Substitutions in a minibinder against a Myroides DUF2262 domain

A phenylalanine on one strand of the target, a DUF2262 domain-containing protein from Myroides, marked a site that mixed hydrophobic side chains with many acidic ones. The starting design, an 89-residue minibinder, met this surface mainly through its strands and loops. None of these binders was made or assayed, and all structures and binding effects are computed predictions.

Target sequence, possibly one domain of the protein: MTITVKDFEVADYDQDVLQMDLAHGEEEITIAIHNMDDNLEGLLADVNTIVSDLQAFDQRGKRLIVDELYDAYCEDGSITDEAFMQGLNLISLYFTGDTAVEFMYEGGDLFGGHFLTIEMANGQFDDGVCIDG

Starting design: MKRKKNLFIPYRRDGKNSSYMFFILYEDGTAIVHGFNRPIGEKNLISDSVTVRIKISEEEFDRIVDRVIEMIRNKASYEEIKEYVERLR

In silico complex, binder last:
Amino acid sequence: MTITVKDFEVADYDQDVLQMDLAHGEEEITIAIHNMDDNLEGLLADVNTIVSDLQAFDQRGKRLIVDELYDAYCEDGSITDEAFMQGLNLISLYFTGDTAVEFMYEGGDLFGGHFLTIEMANGQFDDGVCIDG
Amino acid sequence: MKRKKNLFIPYRRDGKNSSYMFFILYEDGTAIVHGFNRPIGEKNLISDSVTVRIKISEEEFDRIVDRVIEMIRNKASYEEIKEYVERLR
């Protein structure tokens, strides 16, 4: 299964953004591409690399979030490492160019409704988690 | 709860900042309207954001989404959109 430009629609709010929905588990996530540098072929290659093994990339992303945040938020041991991880839901992938990909997560009730972003570059997650709300 | 609709809108990316909207409508009528603005390349930060959780019909959800998209098309700032979202409470 190969994703091509035909799978995307141009966003009605920005002509430089392409978007599609992708099934992931029981839900759908949004894949968005910021096509500013006329390198759509490279962006599609990055999309296909991530999507071809999305469950594995998602698990790696969740592990990073747990490693960064679990001790700070769950120091009383009221929930397990595994429960914390299972409460994270991937909601979008944003391909911004230069091999960068933002993974956005919903933290659900365990995080008080926070949204979280981690960044991958050249196939490797950067250390650090942004809390976006 | 299962999502009925969701939209991710990365509506502005300049050399300094990225601005985003995220909308969720759940099957029980709970809607999340969420916006944030983040400096590009920053890690381990808390973004400037607004999140509203309300119970609304699907028709009202669609109207809110359309309103925000229209604001974006008309070059509304992150702050203007944030102010609109805060008034949904």

Each variant was built from, and compared with, the best design so far, called the incumbent.

The first variant was F8I/S47Y. Binder F8, on the first strand, lay against target T30, A32, S92, Y94 and M104, while loop residue S47 hydrogen-bonded to target I131 and D132. The pair ranked far worse than the starting design. I8 no longer reached target A32 or Y94, and Y47 traded the serine's hydrogen bonds for contact with target C130. Either loss could have been responsible.

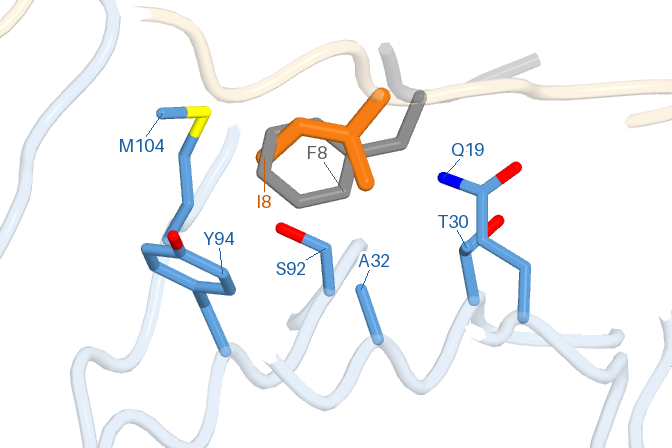
F8I beside target T30, A32, S92, Y94 and M104, with the old side chain gray, the new one orange and target residues blue. Here and below, any dashes link polar atoms that lie close in one sampled model; a bond that most other predictions lack is treated as absent in the text.

F8E altered the same aromatic position alone. It was predicted to bind far worse. The glutamate kept the backbone hydrogen bond to target Q19 and added one to S92, but left T30, A32, Y94 and M104. A charged group was probably a poor replacement for a ring covering this largely nonpolar patch.

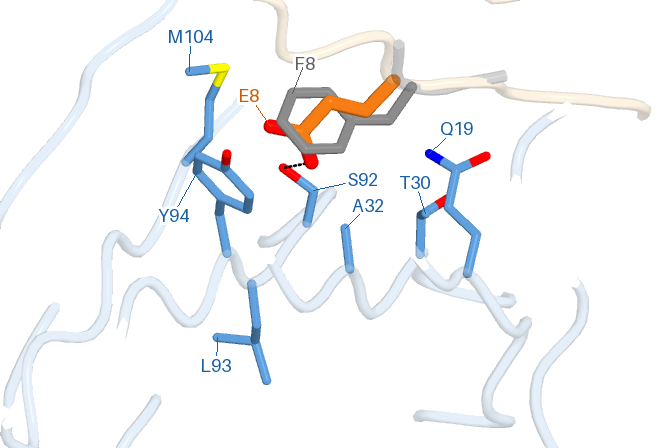
F8E with target Q19, T30, A32, S92, Y94 and M104.

In P10N/R13W/E42D, the binder's proline had rested against target Y13 and Y94, its arginine had touched target H34 and T96 and paired with E102, and its glutamate had only grazed target C130. A large drop in predicted binding followed. N10 hydrogen-bonded to target E102 but lost Y13, and neither W13 nor D42 held a stable contact. Weaker anchoring of the first strand was a plausible cause, though no substitution was isolated.

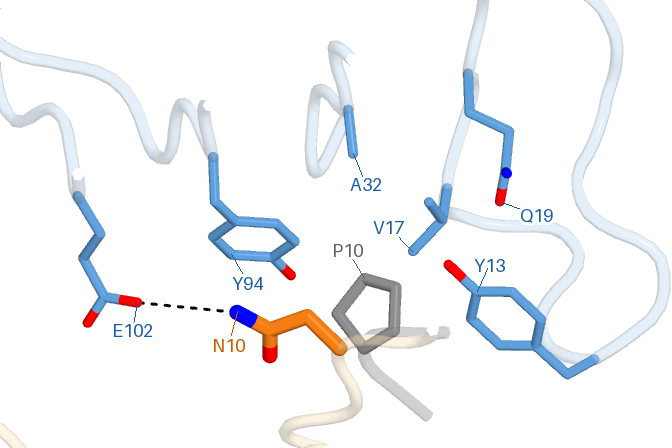
P10N near target Y13, Y94 and E102.

Y11F/F22N changed two binder aromatics: Y11, which met target Y13, and F22, which lay on the second strand against target I91 and F115. This variant ranked better and became the incumbent. F11 retained its contact, whereas N22 touched only target F115. Binder R3 and N6 gained hydrogen bonds to the backbone of target L90 and I91, respectively, and binder K2 paired with target E26. The smaller residue at 22 may have let the binder's N-terminal segment settle closer, although Y11F could also have contributed.

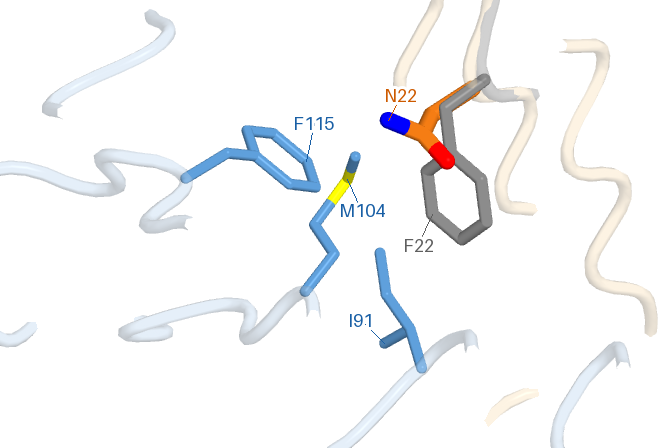
F22N with target I91, M104 and F115.

Next came H34A/R53V/S57T. Binder H34, on the third strand, had contacted target F115 and hydrogen-bonded to the backbone of D132; R53 and S57 had no lasting target contact. Together the substitutions were predicted to boost binding, and all three were carried forward. A34 still touched target F115, V53 and T57 stayed off the interface, and binder S49 gained a hydrogen bond to target G133. Removing the histidine perhaps made room for the target's C-terminus, but effects of the other two on the binder's fold could not be excluded.

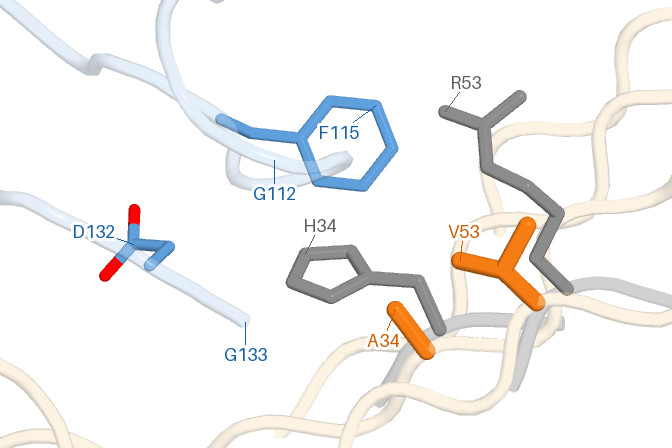
H34A and R53V, with target G112, F115, D132 and G133.

E42P replaced the loop glutamate at the fringe of target C130. The ranking was essentially unchanged, so the incumbent stayed. P42 met target E119 and D126, while neighboring binder K43 lost its salt bridge to D126. The gain and loss may have canceled.

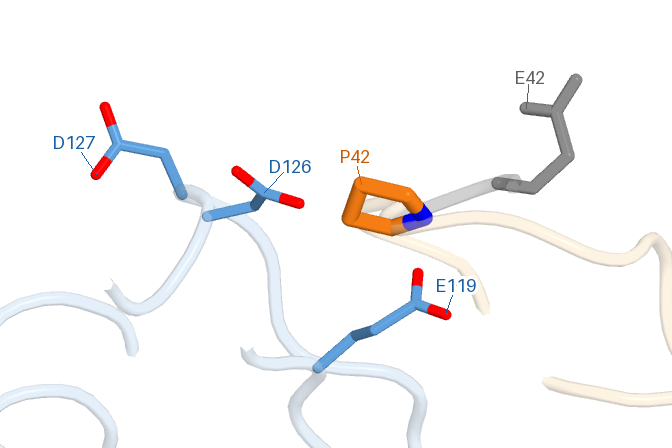
E42P near target E119, D126 and D127, with the old binder laid onto the new pose.

L45I concerned a loop residue that touched target C130 and paired its backbone with I131. The variant was predicted to bind about as well as the incumbent and was not adopted. Isoleucine preserved both interactions, suggesting that the branching of the side chain mattered little here.

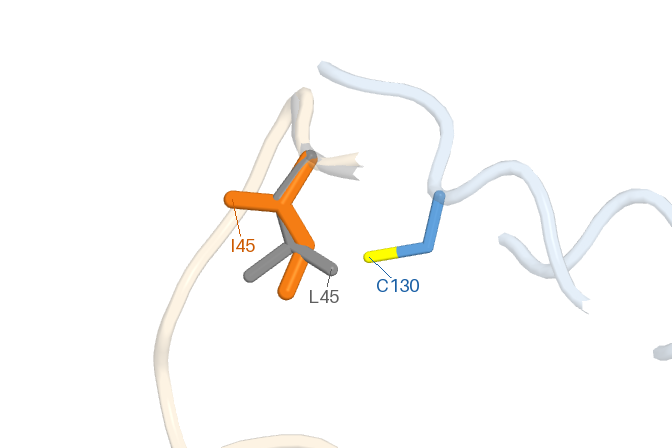
L45I beside target C130.

F8Q/I32V combined a change at the ring covering target T30, A32 and Y94 with one at binder I32, which leaned on target F115. It ranked worse. V32 kept its contact, but Q8 lost those target residues while remaining against S92 and M104. Loss of the ring was the likelier cause, consistent with the isoleucine and glutamate variants.

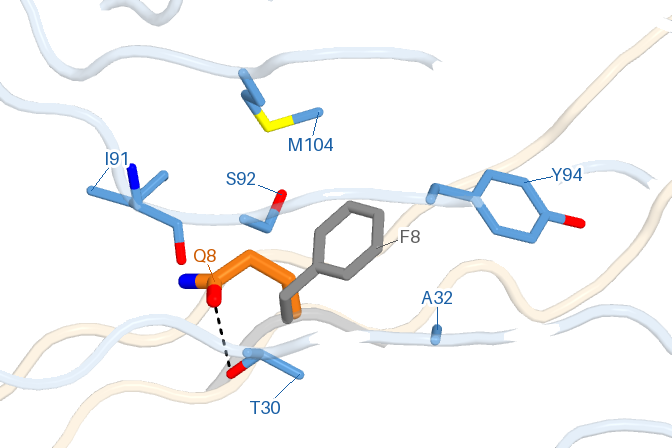
F8Q among target T30, A32, S92, Y94 and M104.

R38K/R73Q exchanged two binder arginines. R38, on the third strand, had formed salt bridges with target E102 and D132 and lain along T117 and C130; R73, on the helix, had hydrogen-bonded to the backbone of target D12. The substitutions were predicted to diminish binding. Q73 kept that hydrogen bond, whereas K38 paired with target E102 and E119 and gave up D132, T117 and C130. Binder Y20 also lost target Y94 and E102. Arginine's broad guanidinium group probably spanned this acidic region better than lysine could, though the substitutions were not separated.

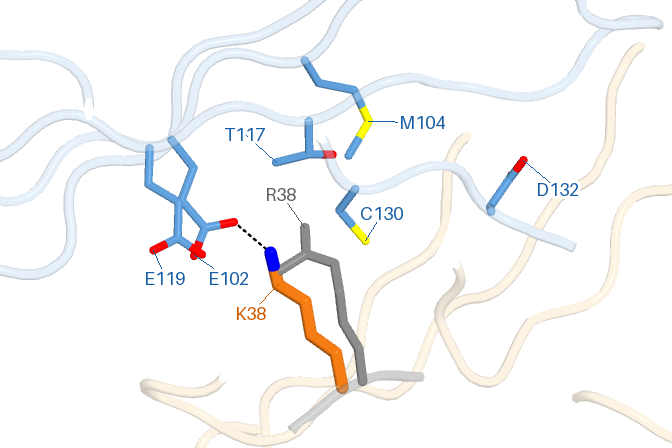
R38K with target E102, T117, E119, C130 and D132.

Before N6F/L45P/S49T, binder N6 had hydrogen-bonded to the backbone of target I91, L45 to that of I131, and S49 to that of G133. The variant was predicted to bind worse. All these bonds disappeared, although F6 touched target I91 and T49 touched D132 and G133. Phenylalanine has no polar side-chain group and proline has no backbone NH to donate, so several losses may have added up.

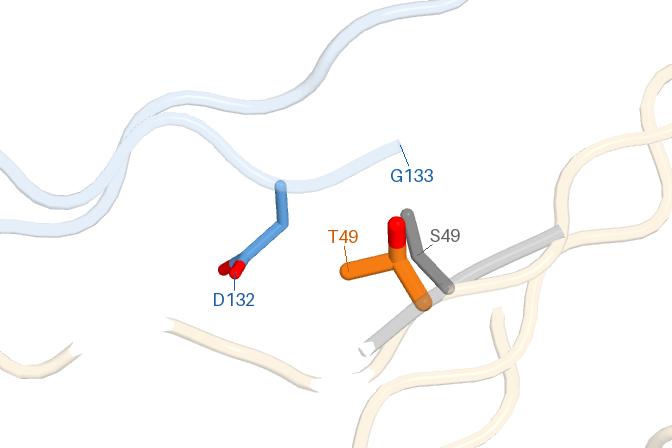
S49T beside target D132 and G133.

I32L/K43R/I46V made conservative changes where the binder met target F115 (through I32), E119 and D126 (through K43), and I131 (through I46). It ranked level with the incumbent, which was retained. L32 touched target G113 as well as F115, R43 kept the salt bridge to D126 but not to E119, and V46 stayed against I131. Similar chemistry apparently sufficed at these positions.

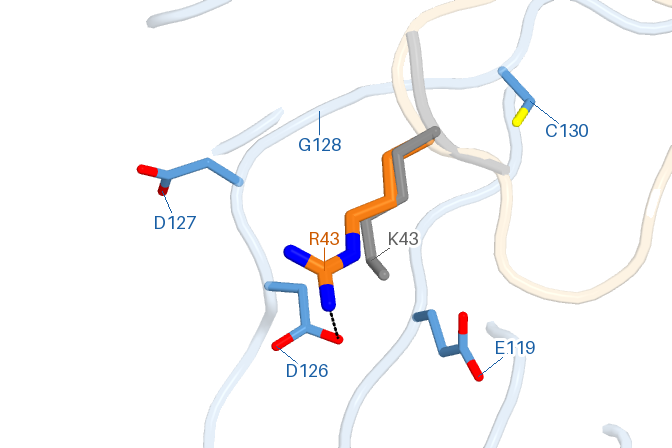
K43R with target E119, D126 and C130.

S49G removed the fourth-strand side chain that had touched and hydrogen-bonded to G133, the last residue of the target chain. Predicted binding improved, and this variant became the incumbent. G49 itself made little contact, but binder F36 now reached target G133 and binder S47 hydrogen-bonded to its backbone. Glycine may have cleared space for the target's terminus to meet these residues instead.

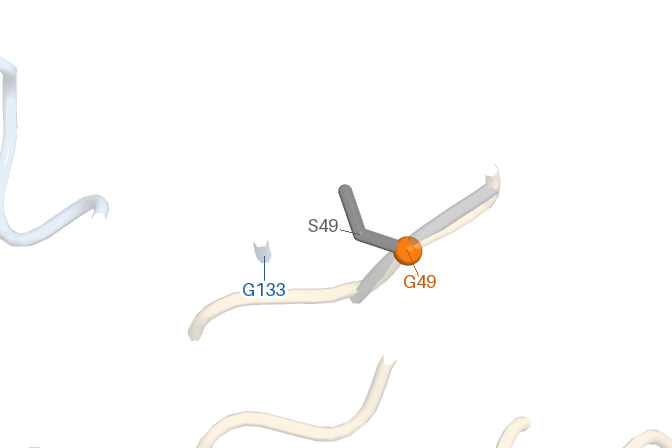
S49G next to target G133.

N22Y placed a tyrosine where the binder's asparagine had touched only target F115. It ranked far worse. Y22 added contacts with target I91 and M104 and a hydrogen bond to the I91 backbone, yet binder R3 lost its hold on target L90 and I91 and its backbone bond to E27. The large ring probably displaced the N-terminal segment, costing more than it supplied.

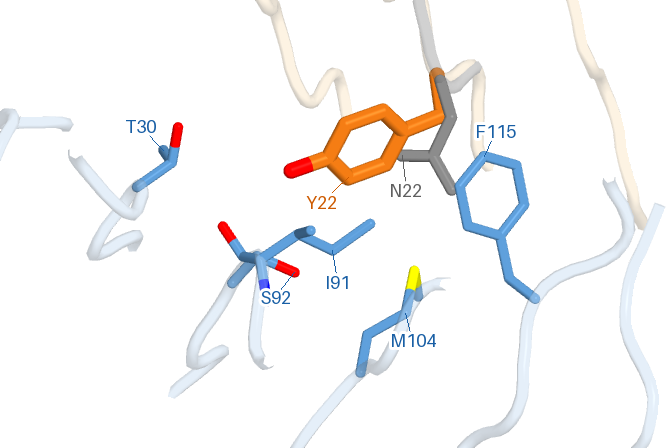
N22Y with target I91, M104 and F115.

N22L offered a nonpolar side chain, closer in size to asparagine, at the same spot beside target F115. This was predicted to diminish binding. L22 reached target I91, while binder R3 lost contact with that residue and N6 lost its hydrogen bond there. Even without a ring, position 22 seemed to compete with the N-terminal segment for target I91.

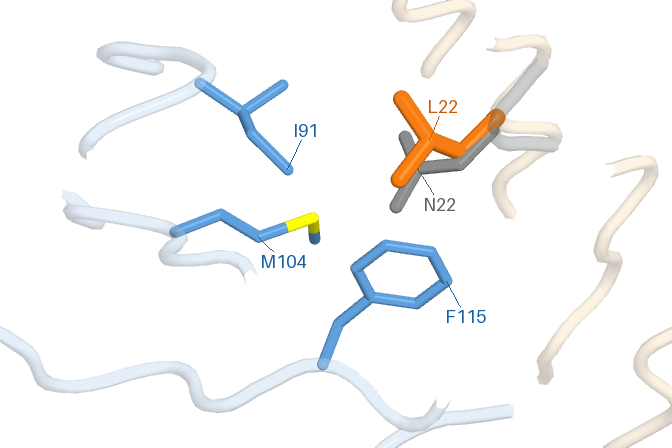
N22L between target I91, M104 and F115.

N22F restored the starting residue in place of the asparagine against target F115. The reversion ranked worse. F22 touched target I91, S92, M104 and F115, but the backbone bond between binder R3 and target E27 was lost, as was the bond from binder N6 to target I91. This single change supported crediting F22N with at least part of the earlier gain from Y11F/F22N.

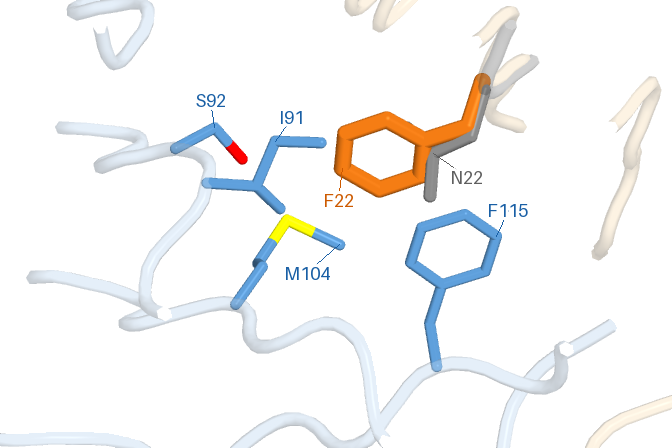
N22F among target I91, S92, M104 and F115.

G35H/R73K changed a third-strand glycine that only brushed target G133 and the helix arginine bonded to the backbone of target D12. Predicted binding hardly moved, and the incumbent stood. H35 found no stable partner, while K73 touched target D12 without the hydrogen bond. That bond therefore appeared dispensable, unless new contacts from binder F11 and R12 to target D14 compensated.

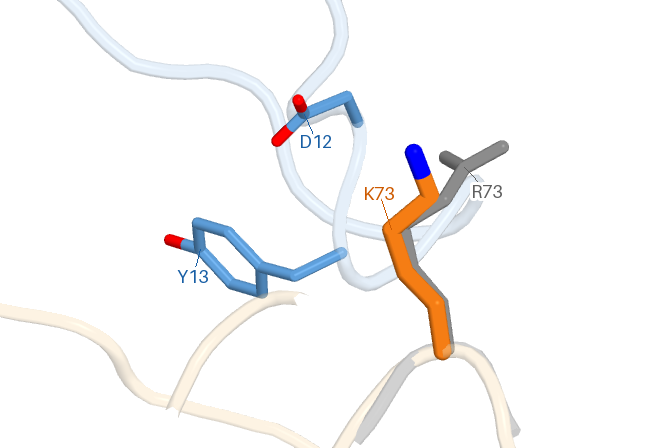
R73K near target D12 and Y13.

The best design overall was the incumbent established by S49G, carrying Y11F/F22N/H34A/S49G/R53V/S57T. It ranked far better than the starting design, and its interface was predicted with confidence.

Final design: MKRKKNLFIPFRRDGKNSSYMNFILYEDGTAIVAGFNRPIGEKNLISDGVTVVIKITEEEFDRIVDRVIEMIRNKASYEEIKEYVERLR

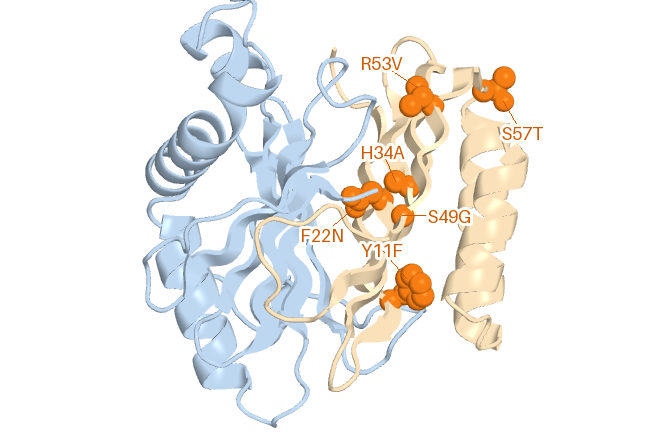
The final complex, with the target pale blue, the binder pale orange and side chains that differ from the start as orange spheres.

Against this target, the predictions favored phenylalanine at binder position 8, covering target T30, A32, S92, Y94 and M104; every variant that removed the ring ranked lower. They also favored arginine at 38, between target E102 and D132, and retention of P10 and R13 along the first strand, although that evidence came from combined substitutions. Binder L45 and S47 paired their backbones with target I131. Position 45 accepted isoleucine, but variants with proline there or tyrosine at 47 were predicted to bind worse. Aliphatic residues at 32 and 46 and a positive charge at 43 tolerated conservative exchange.

Elsewhere the predictions favored leaving room: glycine at binder position 49 and, less certainly, alanine at 34, both near the target's C-terminus. At position 22, beside target F115, they favored a small polar asparagine that left target L90 and I91 available to binder R3 and N6. Leucine, phenylalanine and especially tyrosine were the residues to avoid there, since each touched more of the target yet was predicted to bind worse.